# Nanobody swaps against a bacterial DUF721 domain-containing protein

Target: MSWNSFKNLAKQKTYQSHTWRQAKDSLVIEHANKLLLQMLGDQAENKAQVIYFKNKILTIAVLSDEVLARLTEDKEVFIAAINEHWQQSLVTDLHFLS

Starting nanobody, numbered sequentially along the chain: QVQLVESGGGLVQAGGSLRLSCAASRRHSLLAVMAWFRQAPGKEREFVAKINLEDGSTTYGDSVKGRFTISRDNAEYLVYLQMDSLKPEDTAVYYCAAGHNPNAPPSVGGFSYWGQGTQVTVSS

Computed backbone of the complex, before any changes:
Amino acid sequence: MSWNSFKNLAKQKTYQSHTWRQAKDSLVIEHANKLLLQMLGDQAENKAQVIYFKNKILTIAVLSDEVLARLTEDKEVFIAAINEHWQQSLVTDLHFLS
Amino acid sequence: QVQLVESGGGLVQAGGSLRLSCAASRRHSLLAVMAWFRQAPGKEREFVAKINLEDGSTTYGDSVKGRFTISRDNAEYLVYLQMDSLKPEDTAVYYCAAGHNPNAPPSVGGFSYWGQGTQVTVSS
């Protein structure tokens, strides 16, 4: 699956939500992708992306074993950063597609 | 995981100075704010100072403004509290705190990570 195909799939899954929930979920995904870049740096930008958010689980596409290991190790910090920003327990776990 | 380690506490005479240090043990911590709180015996934990790690801006509690300075070291999650003109009422356990919201309110609930605390005693 190409990176562009991943991005298209993520947008498609977002449309399955109610309009107001879709808007908030999209903002959460956008913010989570900013944190991902901050955590992993520019060299990892094309190797991981948050693709959708459902049932308190963020799904992240990961194309590198090194990136997967780093995200697994820092999972709790990543989740805490999201939930503190939104001041809600929005995310409880990560799911990786690799 | 984020761990905070304070150092620099001790006994000092009124009018003296002391510098506290706090180091965050970690790579990839996504910390965006660090702060100092203090707790005197029988009182609730009080906000002392915070620093926004993204833009360097600082906020101080009214009781320490003008006497205490929060600062950070370059390229590290290492934060200092310079305490000048110390008074006996500054006696407390000082806690380092950190979080991921750079605009965290100056309250305990705004911070997710806490150190063990370091005792500062100001004698007169």
């Amino acid at each position: 699956m190409s990176w562009n195909s991943f991005k298209n799939l993520a947008k498609q899954k977002t449309y399955q939500s109610h309009t107001w929930r879709q808007a908030k979920d999209s903002l959460v995904i956008e913010h989570a992708n900013k944190l991902l870049l901050q955590m992993l740096g520019d060299q990892a930008e094309n190797k991981a992306q948050v693709i959708y958010f459902k049932n308190k689980i963020l799904t992240i596409a990961v194309l590198s074993d090194e990136v997967l290991a780093r995200l697994t190790e820092d999972k709790e910090v990543f989740i805490a950063a999201i939930n503190e920003h939104w001041q809600q327990s929005l995310v409880t776990d990560l799911h990786f597609l690799s | 995981q984020v761990q905070l380690v304070e150092s620099g506490g001790g006994l000092v005479q009124a009018g003296g100075s002391l510098r506290l240090s706090c180091a965050a043990s970690r790579r990839h911590s996504l910390l965006a704010v660090m702060a100092w709180f203090r707790q005197a015996p029988g009182k609730e934990r009080e906000f002392v100072a915070k620093i926004n790690l993204e833009d360097g801006s600082t906020t101080y509690g009214d009781s320490v403004k003008g006497r205490f300075t929060i600062s950070r070291d370059n390229a590290e999650y290492l934060v200092y509290l310079q305490m000048d003109s110390l008074k006996p009422e500054d006696t407390a356990v000082y806690y380092c705190a950190a979080g991921h919201n750079p605009n965290a309110p100056p309250s305990v609930g705004g911070f997710s990570y806490w150190g063990q605390g370091t005792q500062v005693t100001v004698s007169s």

The structures here are computed rather than measured, so read every effect on binding as a prediction.

## Trial 1: H28Y

H28Y, in the nanobody's CDR1, is predicted to leave binding about the same. His28 grazes the target's Asp74 and Val77, and the larger tyrosine only brushes Val77. The starting sequence remains the working design.

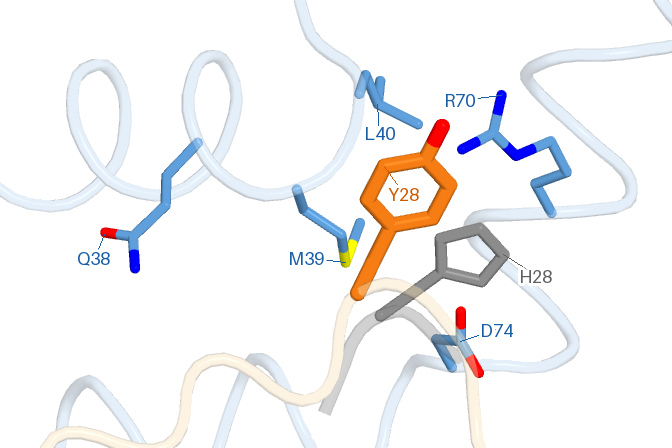
H28Y near target Gln38, Met39, Arg70 and Asp74, with the old side chain gray, the new one orange and target residues blue. The close-ups each come from a single predicted structure, whose polar contacts are dashed; the text goes by what most predictions agree on, which may be fewer bonds.

## Trial 2: S29P and N101S

S29P in CDR1 and N101S in CDR3 together score level with the working design. Ser29 has no stable contact, whereas Pro29 rests on target Met39 and makes a backbone hydrogen bond to Gln38. Ser101 replaces light contact with target Glu84 and Gln87 with a backbone hydrogen bond to Glu84. The added contacts bring no clear benefit, and neither swap is kept.

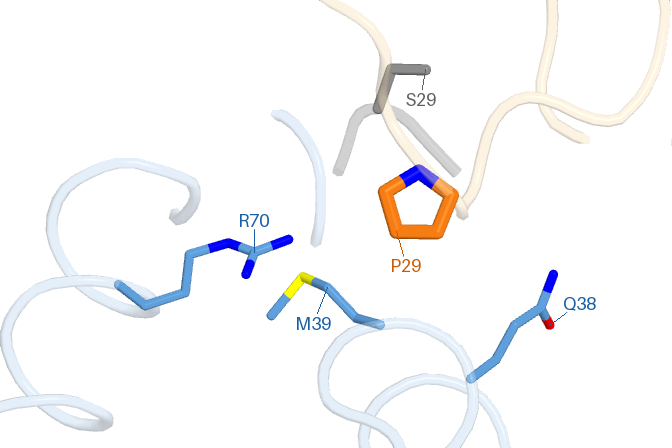
S29P near target Gln38, Met39 and Arg70, with the old binder laid onto the new pose.

## Trial 3: P106I

The CDR3 swap P106I makes no appreciable difference to predicted binding. Neither side chain holds a contact with the target, which may explain the tolerance. The nanobody's Asn101 gains packing and a hydrogen bond with target Glu84, but the swap is not adopted.

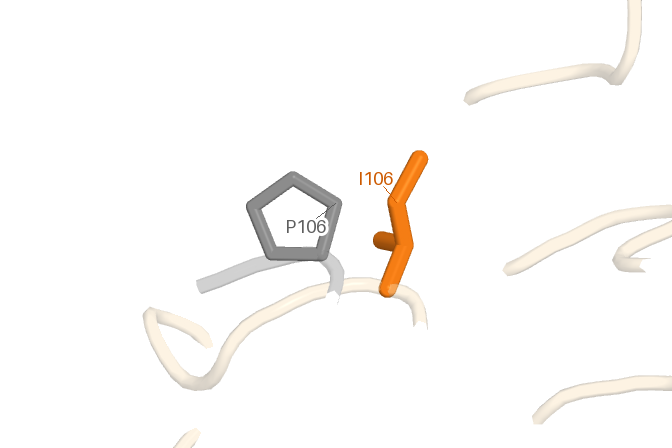
P106I, with no target residue close enough to draw.

## Trial 4: H100Y and N101Y

Together, H100Y and N101Y in CDR3 are predicted to weaken binding. His100 normally lies against target Ala80, Ala81 and Glu84, while Asn101 skims Glu84 and Gln87. The variant cannot be placed reliably on the target. Adjacent tyrosines may crowd this helix surface, though either could be responsible, and both are dropped.

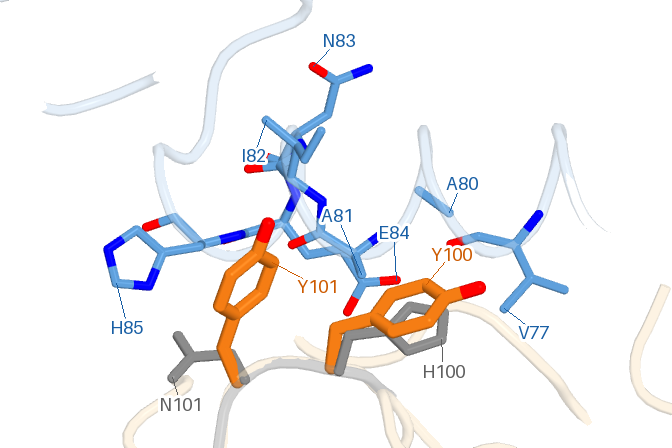
H100Y and N101Y laid onto the earlier design's pose, near target Val77, Ala80, Ala81 and Glu84.

## Trial 5: H28Y and G109S

Pairing H28Y with G109S in CDR3 scores about even with the working design. Tyr28 now leans on target Met39 and Arg70, away from the histidine's light contacts with Asp74 and Val77. Position 109 stays out of steady contact with either residue. The working design is unchanged.

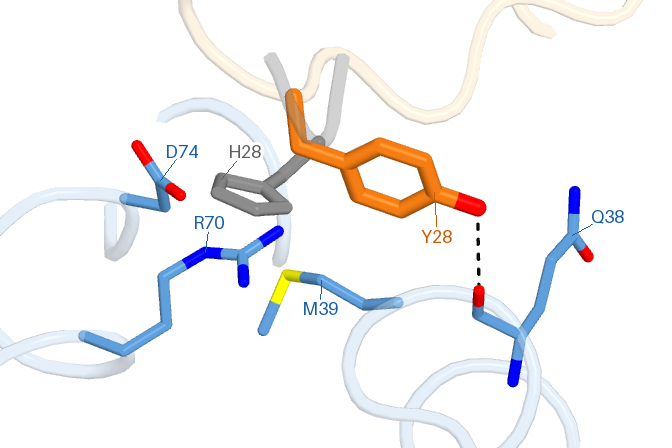
H28Y near target Gln38, Met39, Arg70 and Asp74.

## Trial 6: L30Y and G99N

With L30Y in CDR1 and G99N in CDR3, the nanobody is predicted to bind worse. Leu30 fills a largely hydrophobic patch formed by target Gln38, Met39, Val77, Phe78 and Ala81, and Gly99 sits at the edge of Glu84. Both swaps add bulk and polarity, and no dependable pose emerges. Either might spoil the fit, and neither is kept.

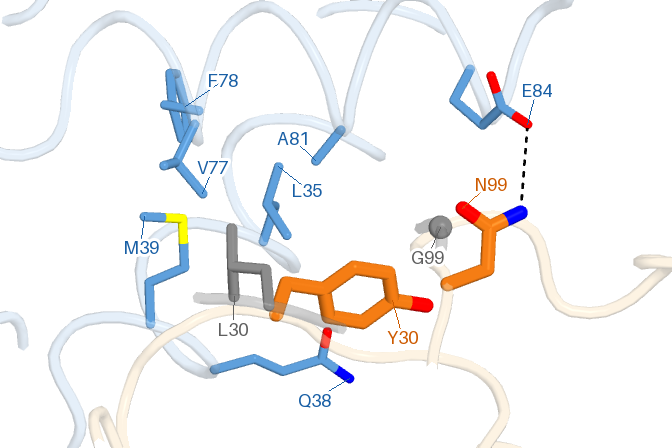
L30Y and G99N with target Leu35, Gln38, Met39, Val77, Phe78, Ala81 and Glu84.

## Trial 7: H100F

H100F is predicted to strengthen binding greatly. Phe100 retains the histidine's packing against target Ala80, Ala81 and Glu84 and its backbone hydrogen bond to Glu84, and it also reaches Val77. A nonpolar ring probably suits these small hydrophobic side chains better than polar histidine does.

Elsewhere, the nanobody's His28 settles against target Met39, while its Gly109 and Ser112 gain backbone hydrogen bonds to Gln87 and Glu84, respectively. Phe100 joins the working design.

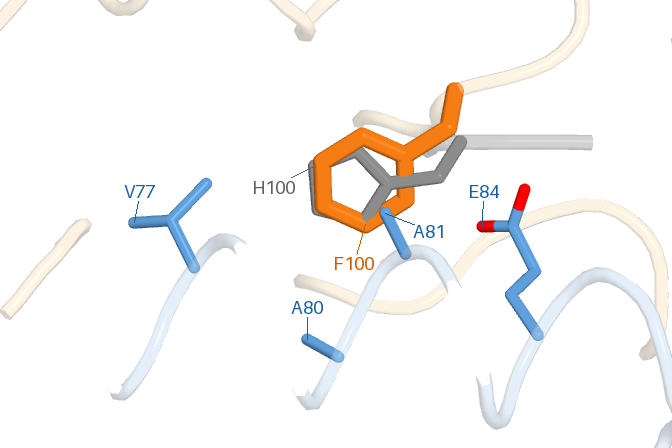
H100F beside target Val77, Ala80, Ala81 and Glu84.

## Trial 8: G110R

G110R in CDR3 scores above the working design. Gly110 only grazes target Glu84, while arginine's long side chain lies against Gln87 in a target loop. That added contact may account for the gain, perhaps helped by a positive charge near acidic Glu84. Arg110 is carried forward alongside Phe100.

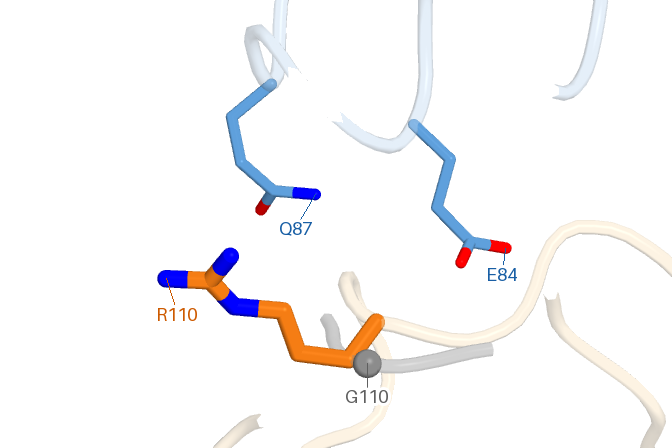
G110R beside target Glu84 and Gln87.

## Trial 9: G99K and Y113V

The CDR3 pair G99K and Y113V is predicted to impair binding severely. Tyr113 packs against target Glu76 and hydrogen-bonds to it, which the short, nonpolar valine side chain cannot reproduce. Lysine also puts a long chain where Gly99 had none. With no reliable pose, the effects cannot be separated, and both swaps are discarded.

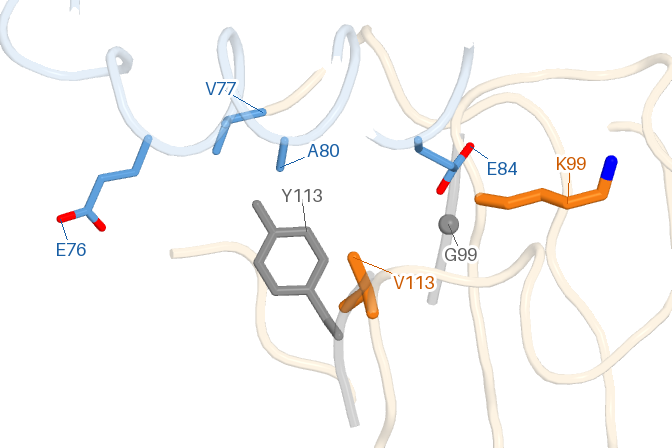
Y113V and G99K with target Glu76, Val77, Ala80 and Glu84.

## Trial 10: H28Y

On the design carrying Phe100 and Arg110, H28Y leaves predicted binding essentially unchanged. His28 here contacts target Met39, Asp74 and Val77 and hydrogen-bonds to Asp74. Tyr28 keeps only Val77, but the nanobody's Leu30 gains packing with target Leu35 and Val77. The gains and losses may cancel, and His28 stays.

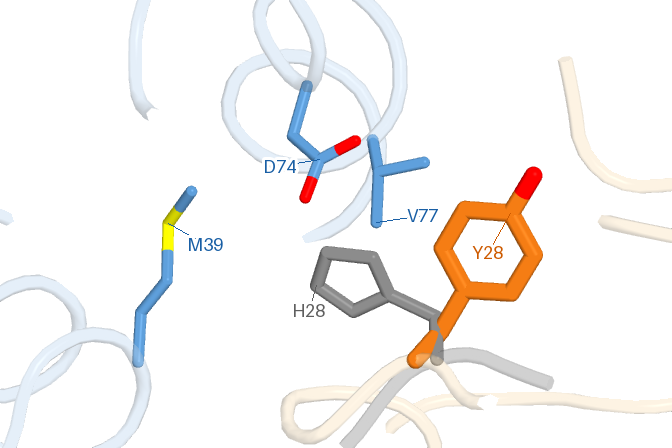
H28Y beside target Met39, Asp74 and Val77.

## Trial 11: H28F

H28F scores far below the working design. Phe28 rests against target Asp74 and Val77, giving up Met39 and the hydrogen bond to Asp74. In CDR3, Phe100 and Ser112 lose their hydrogen bonds to target Glu84, although Arg110 forms a salt bridge with it.

Tyrosine also gave up the Met39 contact and Asp74 bond without a penalty, so those losses do not explain the drop. This partly acidic site may prefer a ring with a polar group. The swap is rejected.

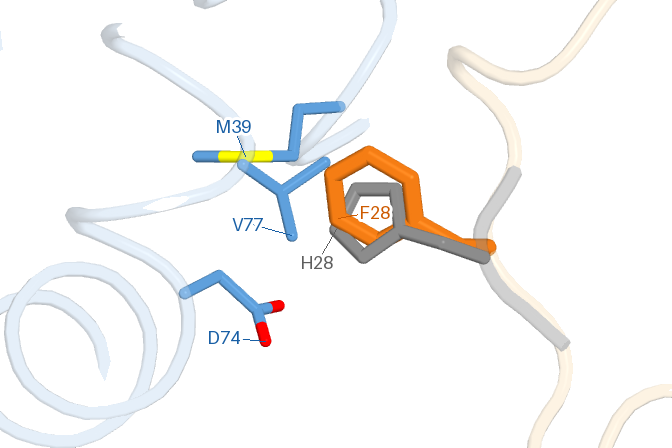
H28F beside target Met39, Asp74 and Val77.

## Trial 12: S29G and S112T

Combining S29G with the CDR3 swap S112T is predicted to weaken binding sharply. Gly29 loses serine's light touch on target Met39. Thr112 only brushes target Ala80, whereas Ser112 hydrogen-bonded to Glu84 through both backbone and side chain.

The nanobody's Phe100 and Gly109 also lose backbone hydrogen bonds, and new contacts from its Leu30, Arg110 and Tyr113 do not appear to compensate. Glycine could loosen CDR1, or branched threonine could shift CDR3. Neither is kept.

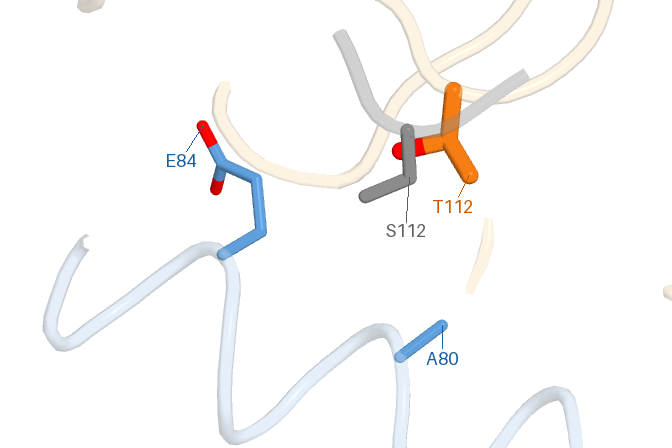
S112T beside target Ala80 and Glu84.

## Trial 13: G99P

With G99P alone, the nanobody is predicted to bind much worse. Gly99 has only marginal contact with target Glu84, yet the variant has no trustworthy pose. The asparagine and lysine variants, each carrying another swap, also lacked one. CDR3 may need glycine's small size or backbone freedom here, and Gly99 stays.

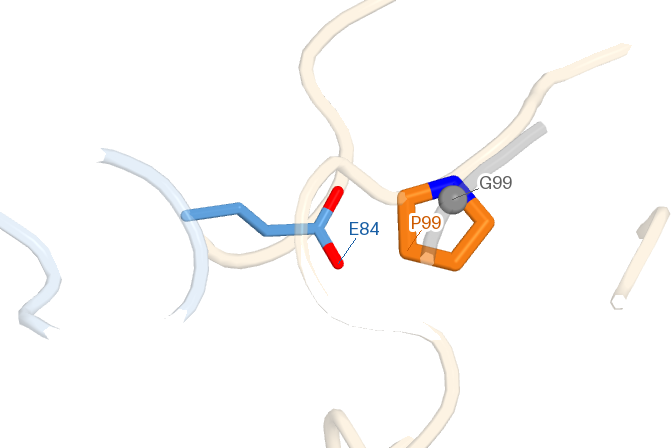
G99P laid onto the earlier design's pose, near target Glu84.

## Trial 14: L30A

Shortening Leu30 with L30A is predicted to impair binding heavily. In the working design, leucine lies against target Gln38 and Met39, and the alanine variant cannot be placed with confidence. A methyl group probably leaves too much of the hydrophobic patch unfilled. Leu30 is retained.

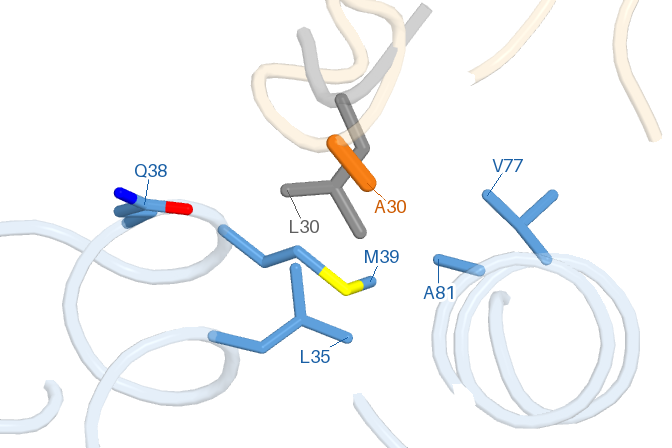
L30A near target Leu35, Gln38, Met39, Val77 and Ala81.

## Trial 15: F111L and Y113F

The CDR3 swaps F111L and Y113F together score below the working design. Position 111 only skims target Glu84, before and after. Phe113 packs against target Glu76, Val77 and Ala80 but lacks the hydroxyl for a hydrogen bond to Glu76. That loss is a plausible cause, though Leu111 could also alter the loop's support. Both are dropped.

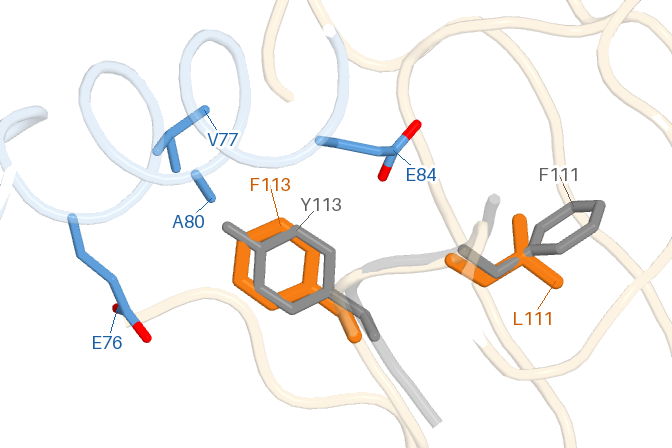
Y113F and F111L with target Glu76, Val77, Ala80 and Glu84.

## Trial 16: G109Y and Y113I

Predicted binding is weaker with G109Y and Y113I. Tyr109 preserves glycine's backbone hydrogen bond to target Gln87, and the nanobody's Ser29 gains one to Gln38. Ile113, however, loses both the packing and the hydrogen bond with target Glu76. This again suggests a role for Tyr113, although it is never swapped alone. The working design stands.

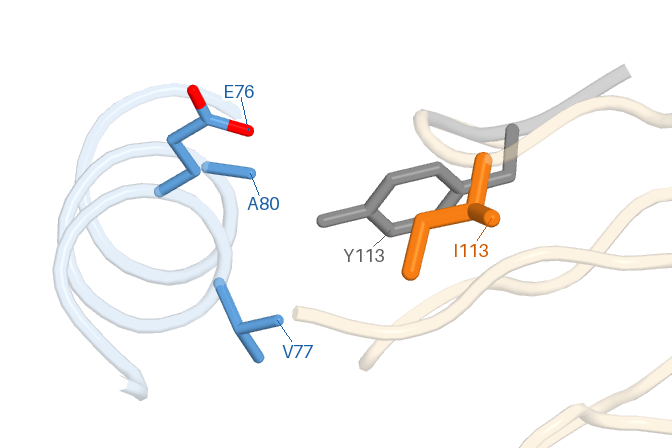
Y113I near target Glu76, Val77 and Ala80.

## Trial 17: H28Y and S29P

Together, H28Y and S29P are predicted to improve binding. Tyr28 keeps target Val77 while releasing Met39 and Asp74. Pro29 packs against Met39 and makes a backbone hydrogen bond to Gln38, both of which serine only grazed. The nanobody's Leu30 gains target Leu35 and Val77, and Arg110 forms a salt bridge with Glu84, while Phe100, Gly109 and Ser112 lose backbone hydrogen bonds.

H28Y alone was neutral on this design, so Pro29 appears to make the difference, perhaps by stiffening CDR1 and covering Met39. It was neutral alongside N101S earlier, so its benefit may depend on context. Both swaps are kept.

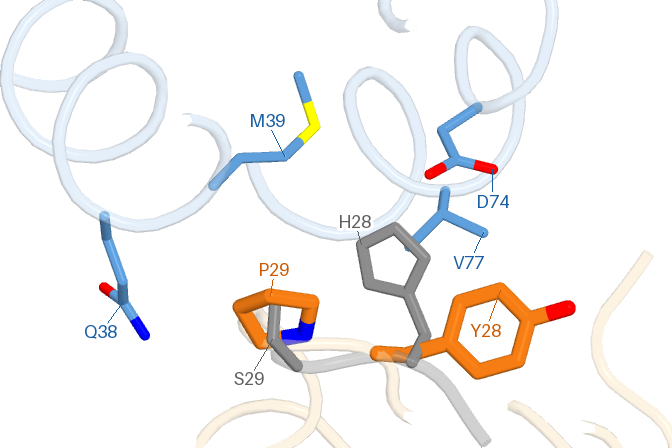
H28Y and S29P beside target Gln38, Met39, Asp74 and Val77.

## The resulting design

The best design carries H28Y, S29P, H100F and G110R. It is predicted to bind far better than the starting nanobody, with a confidently modeled interface.

Final sequence: QVQLVESGGGLVQAGGSLRLSCAASRRYPLLAVMAWFRQAPGKEREFVAKINLEDGSTTYGDSVKGRFTISRDNAEYLVYLQMDSLKPEDTAVYYCAAGFNPNAPPSVGRFSYWGQGTQVTVSS

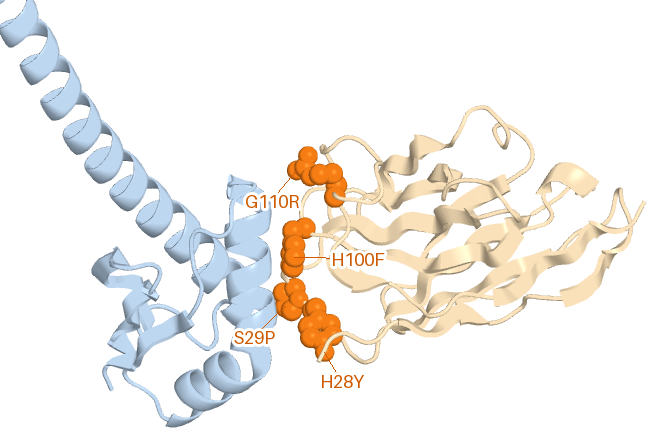
The whole final complex, with the target pale blue, the binder pale orange and side chains that differ from the start as orange spheres.

## What this target wants from a binder

The predictions favor a hydrophobic core on the target's helices. The nanobody's Leu30 covers target Leu35, Gln38, Met39, Val77, Phe78 and Ala81, and its Phe100 covers Val77, Ala80, Ala81 and Glu84. Beside them, the pairing of Tyr28 and Pro29 adds contact with target Val77, Met39 and Gln38.

Around that core, the models favor partners for the target's acidic residues. The nanobody's Arg110 forms a salt bridge with Glu84, Tyr113 hydrogen-bonds to Glu76, and Arg26, never varied, pairs with Glu73 and Asp74.

The predictions argue most directly against alanine at nanobody position 30, proline at 99 and phenylalanine at 28. Paired swaps also suggest keeping Gly99, Ser112 and Tyr113, and avoiding tyrosines at both 100 and 101.